A nanobody against a gamma-butyrobetaine hydroxylase-like domain

An arginine stands out at this site as the only helical residue in a patch otherwise made of strands and loops. It belongs to the target, a gamma-butyrobetaine hydroxylase-like N-terminal domain-containing protein from Planctomycetota, possibly represented here by just one domain. All structures and outcomes below came from computational models, and none was checked by experiment.

Target sequence: MSASPIDIRALRDESRFEFVWPGGETTTLPFRFLRGRCPCANCVSENTGERLVGPEDVPADIAPVSLDTAGNYALKIGWSDNHDTGLFTWTYLKQLAHEHSQNQ

Starting nanobody: QVQLVESGGGLVQAGGSLRLSCAASGAIDGIQRMTWFRQAPGKEREFVAAVPWGIDGTTYLPSVKGRFTISRDNAKNTVYLQMSSLKPEDTAVYYCGGIESLLGKSPEKYKYWGQGTQVTVSS

Predicted starting complex, target first:
């Protein structure tokens, strides 16, 4: 299990999250990128593992409307398209942040 | 400079209600989350409730969940703590804190503080 971030910021004017990890590394995840990687059963088929809702299916103006932590290991995000079933573990968020930074 | 000003404290009988306000002014663009803490005599500051600025996601101390409600009015840059079913153990100075992160329950992570408002619950 990856360590939790030290800080999370929602930079709504820039449509991105900013994460500060242990050791001081700062990463960014655009809202649309993160929403398009939602791991829940409505976004990823339980039967085949196929991604059903990807970044290209997400509104360009998607934004978080609620945030909660799940225990000490995950972030639950509610989105402006009324999608709130995704649970993003710290491990997954870190993987996505690195994936995003490599595609820049 | 950020200024946080609490108000609404007072003396109330057990079972009663109070509404606390925390008005934020100044350079508040960096604030990500507003939090109520309380400090009883001889004790450390204790997290009570928090709300992210501009989105939902309220968090509560378990012992106040269901009795206290944190909310905000973005137009007034004000955060409220509605307290009901008050008990003598809720007696404390209540402080409003501002933090530049969506994480953090420990008082030492908070950059901005109000001066506090006294809440006294008599039996």
């Amino acid at each position: 299990m990856s360590a939790s971030p030290i800080d999370i910021r929602a930079l709504r004017d820039e449509s991105r999250f900013e994460f500060v990890w242990p050791g001081g590394e700062t990463t960014t995840l655009p809202f649309r990128f993160l929403r398009g990687r939602c791991p829940c059963a409505n976004c990823v088929s339980e039967n085949t593992g196929e991604r059903l809702v990807g970044p290209e299916d997400v509104p360009a103006d998607i934004a978080p409307v609620s945030l909660d932590t799940a225990g000490n290991y995950a972030l639950k995000i509610g989105w402006s398209d009324n999608h709130d079933t995704g649970l993003f573990t710290w491990t997954y968020l870190k993987q996505l942040a690195h994936e995003h930074s490599q595609n820049q | 400079q950020v200024q946080l000003v609490e108000s609404g404290g007072g003396l109330v009988q057990a079972g009663g209600s109070l509404r606390l306000s925390c008005a934020a002014s100044g350079a508040i663009d960096g604030i990500q989350r507003m939090t109520w803490f309380r400090q009883a005599p001889g004790k450390e500051r204790e997290f009570v409730a928090a709300v992210p600025w501009g989105i939902d996601g309220t968090t509560y101390l378990p012992s106040v969940k269901g009795r206290f409600t944190i909310s905000r009015d973005n137009a007034k840059n004000t955060v409220y703590l509605q307290m009901s079913s008050l008990k003598p153990e809720d007696t404390a100075v209540y402080y409003c804190g501002g933090i530049e992160s969506l994480l953090g329950k420990s008082p030492e992570k908070y950059k901005y503080w109000g001066q506090g408002t006294q809440v006294t619950v008599s039996s």

Residues were numbered sequentially along each chain, not by an antibody scheme. Every mutation was in the nanobody, and each mutant was built on and compared with the incumbent, the best design up to that point. The starting design had no reliably modelled position on the target.

1. I55V and D56V, both in CDR2, were together expected to reduce affinity. They shortened one hydrophobic side chain and replaced an acid with another small hydrophobe. Neither this mutant nor the incumbent could be placed reliably, so no contacts explained the difference.

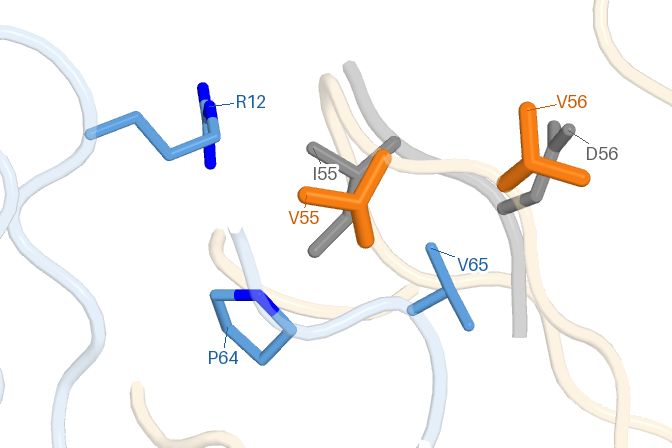
I55V and D56V near target Arg12, Pro64 and Val65, with the old binder overlaid on the new pose; in the close-ups, old side chains are gray, new ones orange and target residues blue. Here and below, any dashes link polar atoms that lie close in one sampled model; the discussion ignores those that don't recur across predictions.

2. Combining G57L in CDR2 with L102F in CDR3 was predicted to be deleterious. Both added hydrophobic bulk, and the first also removed a flexible glycine, but the binding mode remained uncertain.

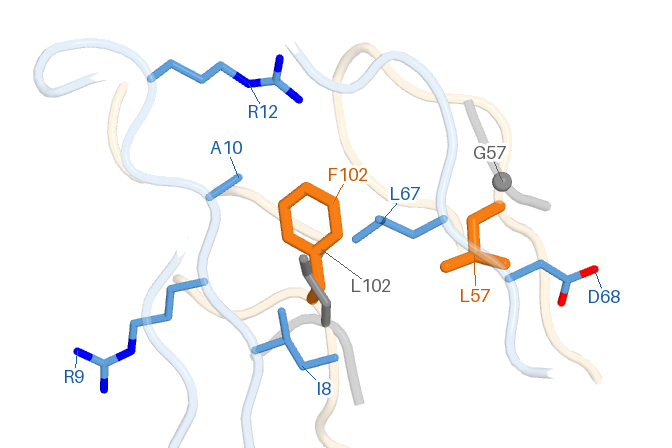
L102F and G57L with target Ile8, Arg9, Ala10, Arg12, Leu67 and Asp68.

3. Q32L, D56Y, T58K and S101N, spread over all three CDRs, were expected to hurt. With no dependable model of the complex, the loss could not be traced to any one of them.

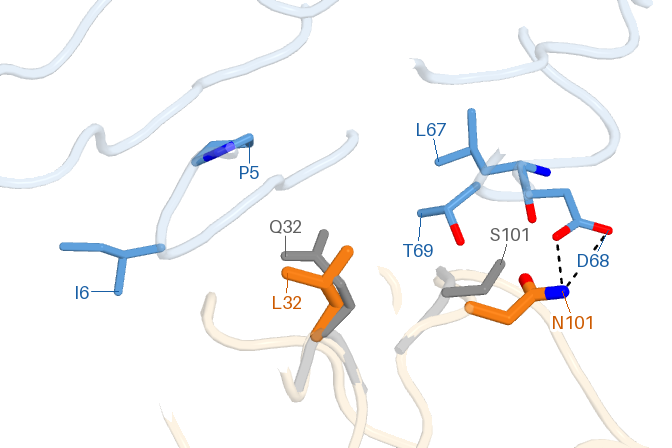
S101N and Q32L near target Pro5, Ile6, Leu67, Asp68 and Thr69, with the old binder overlaid on the new pose.

4. For P52E, G54F, D56E and S101T, the prediction was lower affinity. This mutant replaced both a proline and a glycine in CDR2, residues that often shape a loop, and it too lacked a settled orientation. The result applied to the set and said little about its members.

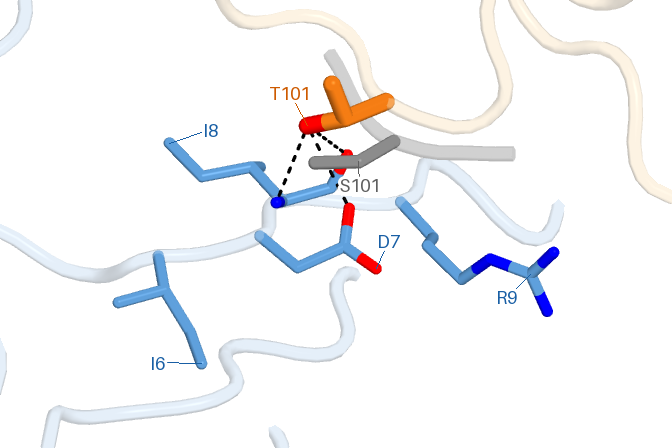
S101T beside target Ile6, Asp7, Ile8 and Arg9.

5. I55Q alone was predicted to be deleterious. It exchanged a hydrocarbon side chain in CDR2 for a polar amide. That hinted at a preference for hydrophobic character there, although no trustworthy contacts supported the idea.

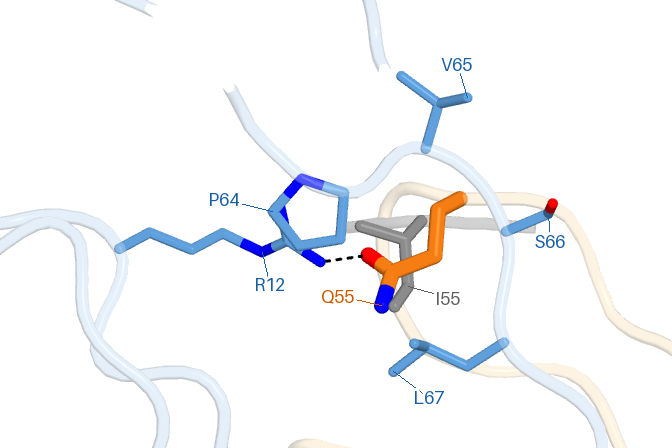
I55Q with target Arg12, Pro64, Val65, Ser66 and Leu67.

6. On its own, Q32L was expected to reduce affinity. Leucine removed the CDR1 glutamine's ability to form side-chain hydrogen bonds, but the docking was too uncertain to show whether that mattered. The starting design remained the incumbent.

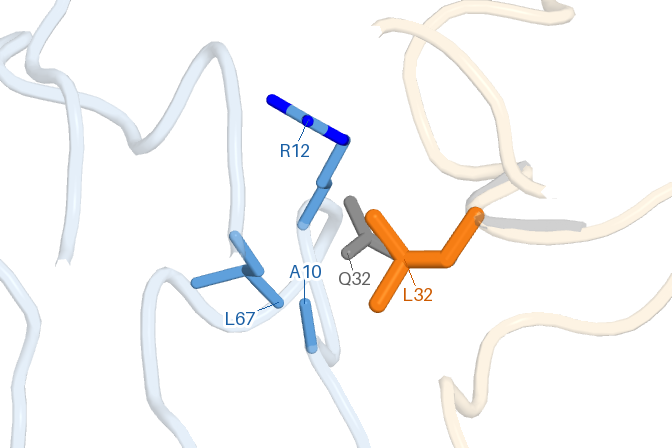
Q32L near target Ala10, Arg12 and Leu67, with the old binder overlaid on the new pose.

7. I55F with L103I was expected to enhance affinity, and this mutant became the incumbent. The nanobody now took up a well-defined position. Its Phe55 in CDR2 lay against target Ala10, Arg12, Pro64, Val65 and Leu67, while its Ile103 in CDR3 rested along target Pro5, Ile6, Asp7 and Ile8. A broad aromatic ring plausibly suited that mostly nonpolar patch, and a beta-branched isoleucine may have favored an extended backbone beside the target's strand. The two mutations arrived together, so neither could take sole credit.

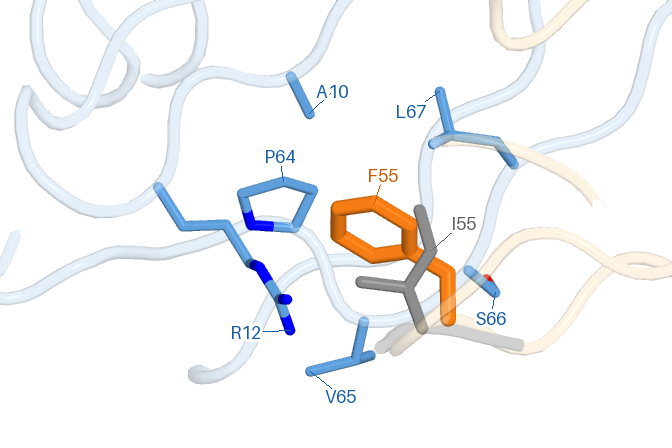
I55F among target Ala10, Arg12, Pro64, Val65, Ser66 and Leu67.

8. D56E was predicted to be neutral, leaving the incumbent in place. Both acids made backbone-to-backbone hydrogen bonds with target Val65 and Leu67 and lay against target Ser66. Because those bonds used main-chain atoms, an extra methylene in the side chain probably had little to alter.

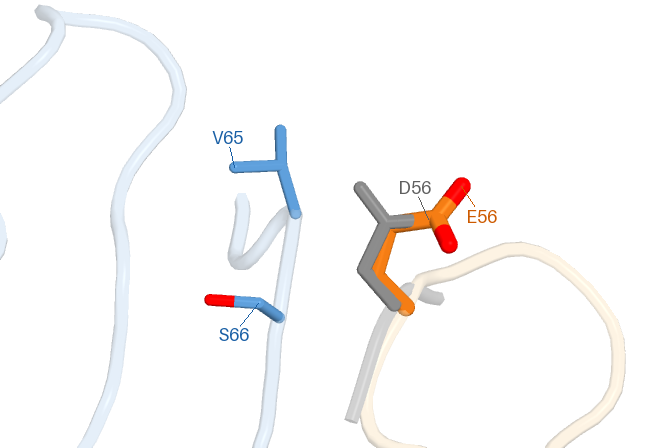
D56E beside target Val65 and Ser66.

9. G57F, E100D, S101T and L102F were expected to hurt badly, and the defined binding mode disappeared. In the incumbent, nanobody Gly57 only grazed target Leu67 and Asp68, but the three CDR3 residues were closely engaged. The backbone of Glu100 hydrogen-bonded to target Arg9, and Ser101 to target Asp7 and the backbone of target Ile8. Leu102 paired its backbone with that of target Ile8 and touched target Ile8, Arg9 and Ala10. Reshaping three consecutive residues may have disrupted this network, though the ring at position 57 could also have interfered.

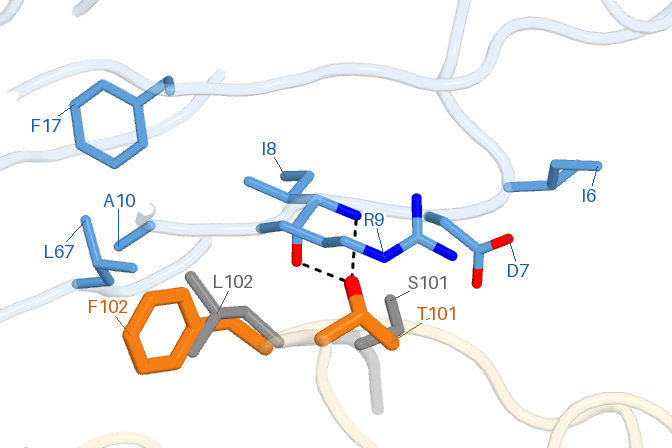
L102F and S101T with target Ile6 through Ala10, Phe17 and Leu67.

10. A large drop in affinity was predicted for G54D, G57Y, S101R and I103V. Again the nanobody could no longer be positioned reliably. Its two glycines had made only glancing contact, Gly54 with target Arg12 and Gly57 with target Leu67 and Asp68. Arginine might seem a good partner for target Asp7, but may have been too long to replace the serine there, while valine offered less surface to target residues 5 to 8. None of these explanations was tested separately.

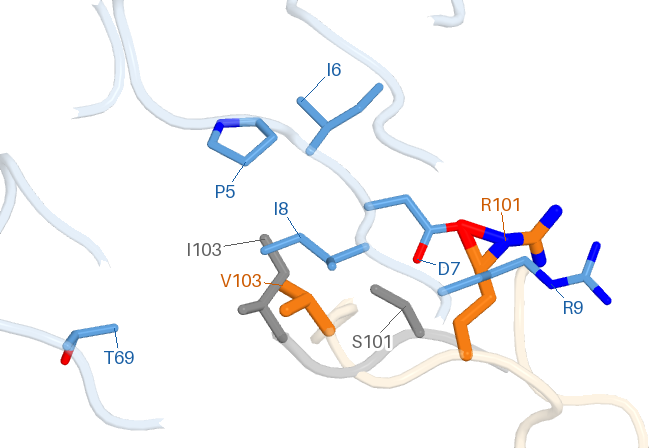
I103V and S101R with target Pro5 through Arg9 and Thr69.

11. G54F by itself was expected to enhance affinity greatly, giving a new incumbent. Where the nanobody's glycine had scarcely reached target Arg12, phenylalanine packed against it. An aromatic face can cover arginine's aliphatic stem or interact with its flat, charged guanidinium group, and either might explain the gain. The same mutation had been part of mutant 4, with different companions and no established binding mode, which showed how a combination can conceal a useful change.

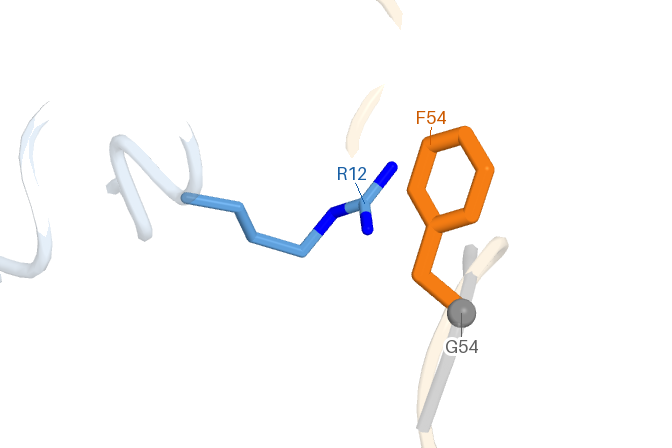
G54F beside target Arg12.

12. Shortening a CDR3 side chain through L102V was predicted to be deleterious. Valine kept the backbone pairing with target Ile8 and the packing against target Ile8 and Leu67, but lost the leucine's contact with target Arg9. Nanobody Ser101 also lost its hydrogen bond to target Asp7, and Ile103 its contact with target Ile6, while Gln32 gained one with target Ala10. The shorter, beta-branched residue seemed to unsettle its neighbors in the loop.

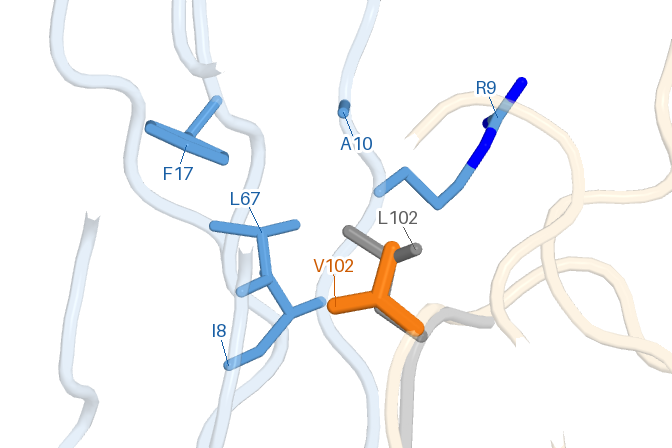
L102V with target Ile8, Arg9, Ala10, Phe17 and Leu67.

13. D56E, now in the presence of Phe54, was expected to leave affinity essentially unchanged and was not adopted. The backbone bonds to target Val65 and Leu67 persisted, as did the contact with target Ser66, again suggesting that either acid would serve.

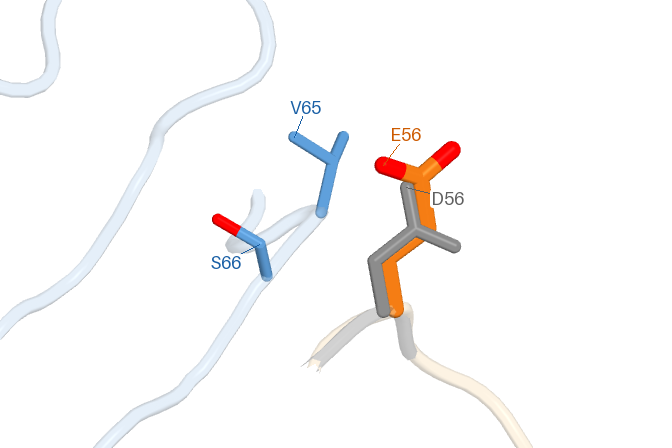
D56E next to target Val65 and Ser66.

14. Together, F55Y, G57E, S101T and L102K were predicted to be strongly deleterious. No credible arrangement of the complex survived. Tyrosine added a hydroxyl to the ring that had lain against target Ala10, Pro64, Val65 and Leu67, and lysine put a charge where leucine had touched target Ile8 and Leu67. Glutamate risked repulsion from target Asp68, and threonine might have crowded the serine's hydrogen bonds. Any of these could have contributed.

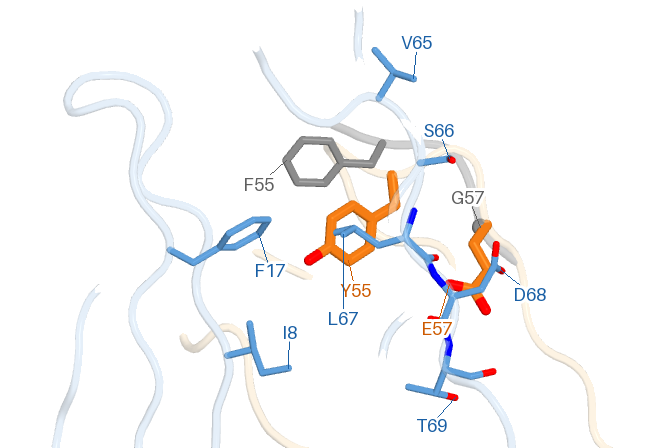
F55Y and G57E near target Ile8, Phe17 and Val65 through Thr69, with the mutant overlaid on the earlier design's pose.

15. I28T, R33L, D56E and S106A were expected to help, and all four passed into the new incumbent. Nanobody positions 28 and 33 in CDR1 and 106 in CDR3 had no persistent target contact before or after, and Glu56 reproduced the aspartate's interactions. Nanobody Leu102 even lost contact with target Arg9, as did Ile103 with target Pro5. The contacts did not explain the gain. Since D56E alone had been neutral, an indirect effect of the other mutations on loop shape was one possibility.

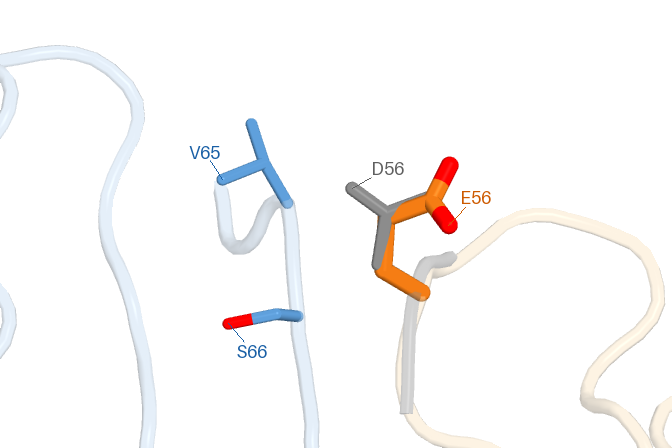
D56E alongside target Val65 and Ser66.

16. E56D with L102A was expected to reduce affinity sharply. Aspartate preserved the interactions at nanobody position 56. Alanine retained the backbone pairing and packing with target Ile8 but no longer reached target Leu67, and nanobody Ile103 traded contact with target Ile6 for Pro5. Given the earlier neutral exchanges between the acids, L102A was the likelier cause. Leucine had bridged two target strands, and a methyl group probably left that space underfilled.

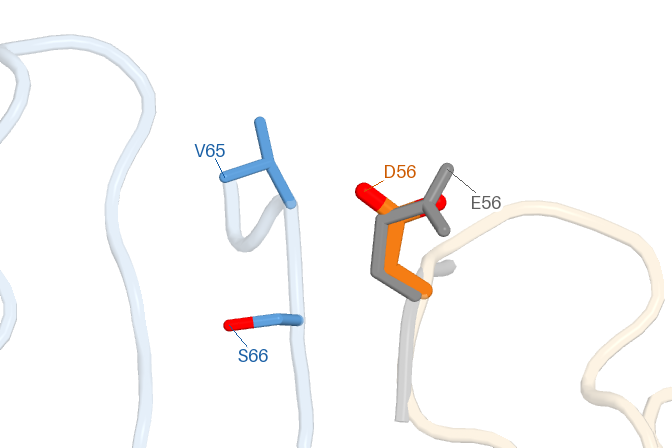
E56D beside target Val65 and Ser66.

17. The pair F55M and I103L was expected to hurt. Methionine kept contact with target Pro64, Val65 and Leu67 and added Ser66, but gave up target Ala10 and Arg12. Leucine stayed against target Asp7 and Ile8 while exchanging Ile6 for Pro5. Nanobody Glu56 also lost its backbone bond to target Leu67. Both replacements were hydrophobic, so shape appeared to matter as well as polarity, although their effects could not be separated.

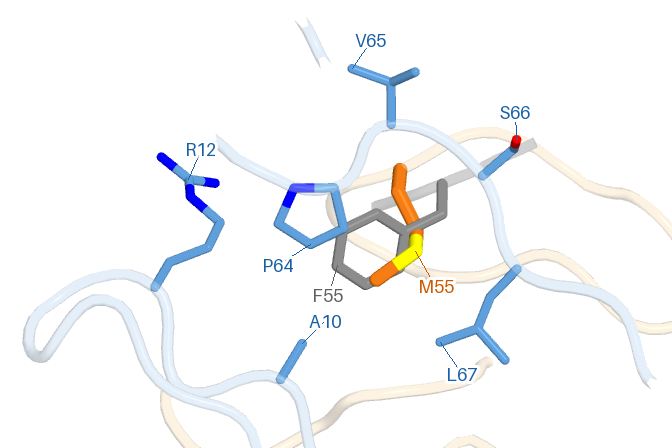
F55M among target Ala10, Arg12, Pro64, Val65, Ser66 and Leu67.

The best design overall was mutant 15, which carried I28T, R33L, G54F, I55F, D56E, L103I and S106A. Its interface was modelled with confidence, and it was predicted to bind far better than the starting nanobody.

Final nanobody: QVQLVESGGGLVQAGGSLRLSCAASGATDGIQLMTWFRQAPGKEREFVAAVPWFFEGTTYLPSVKGRFTISRDNAKNTVYLQMSSLKPEDTAVYYCGGIESLIGKAPEKYKYWGQGTQVTVSS

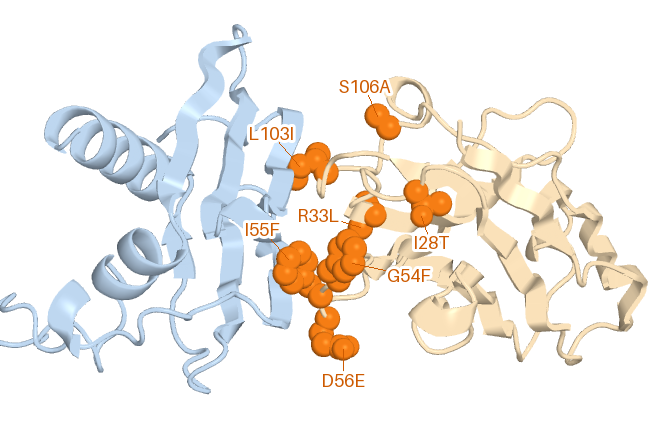
The whole final complex, with the target pale blue, the nanobody pale orange and the side chains that differ from the start shown as orange spheres.

The predictions favored a binder that paired its backbone with two target strands and covered the adjoining surface with well-fitted hydrophobic side chains. In CDR2, they favored an aromatic ring at position 54 against target Arg12, the clearest gain from a single mutation, and phenylalanine at 55 reaching from target Ala10 and Arg12 to Pro64, Val65 and Leu67. Position 56 bonded to target Val65 and Leu67 through its backbone and accepted either acid.

In CDR3, the preferred residues were a small, polar Ser101 bonding to target Asp7 and the Ile8 backbone, a Leu102 long enough to span target Ile8 and Leu67, and Ile103 along target Ile6 to Ile8. Two unchanged nanobody residues completed the modelled interface. Gln32 lay against target Arg9 and Ala10 and hydrogen-bonded to the latter's backbone, while Lys109 formed a salt bridge with target Asp7 and a hydrogen bond to the backbone of target Ile6.

The predictions argued against shortening Leu102 and, from before a binding mode had emerged, against leucine at 32 or glutamine at 55. Every mutant that replaced Gly57 or Ser101 also fared worse, but each carried other mutations, so those warnings were less certain.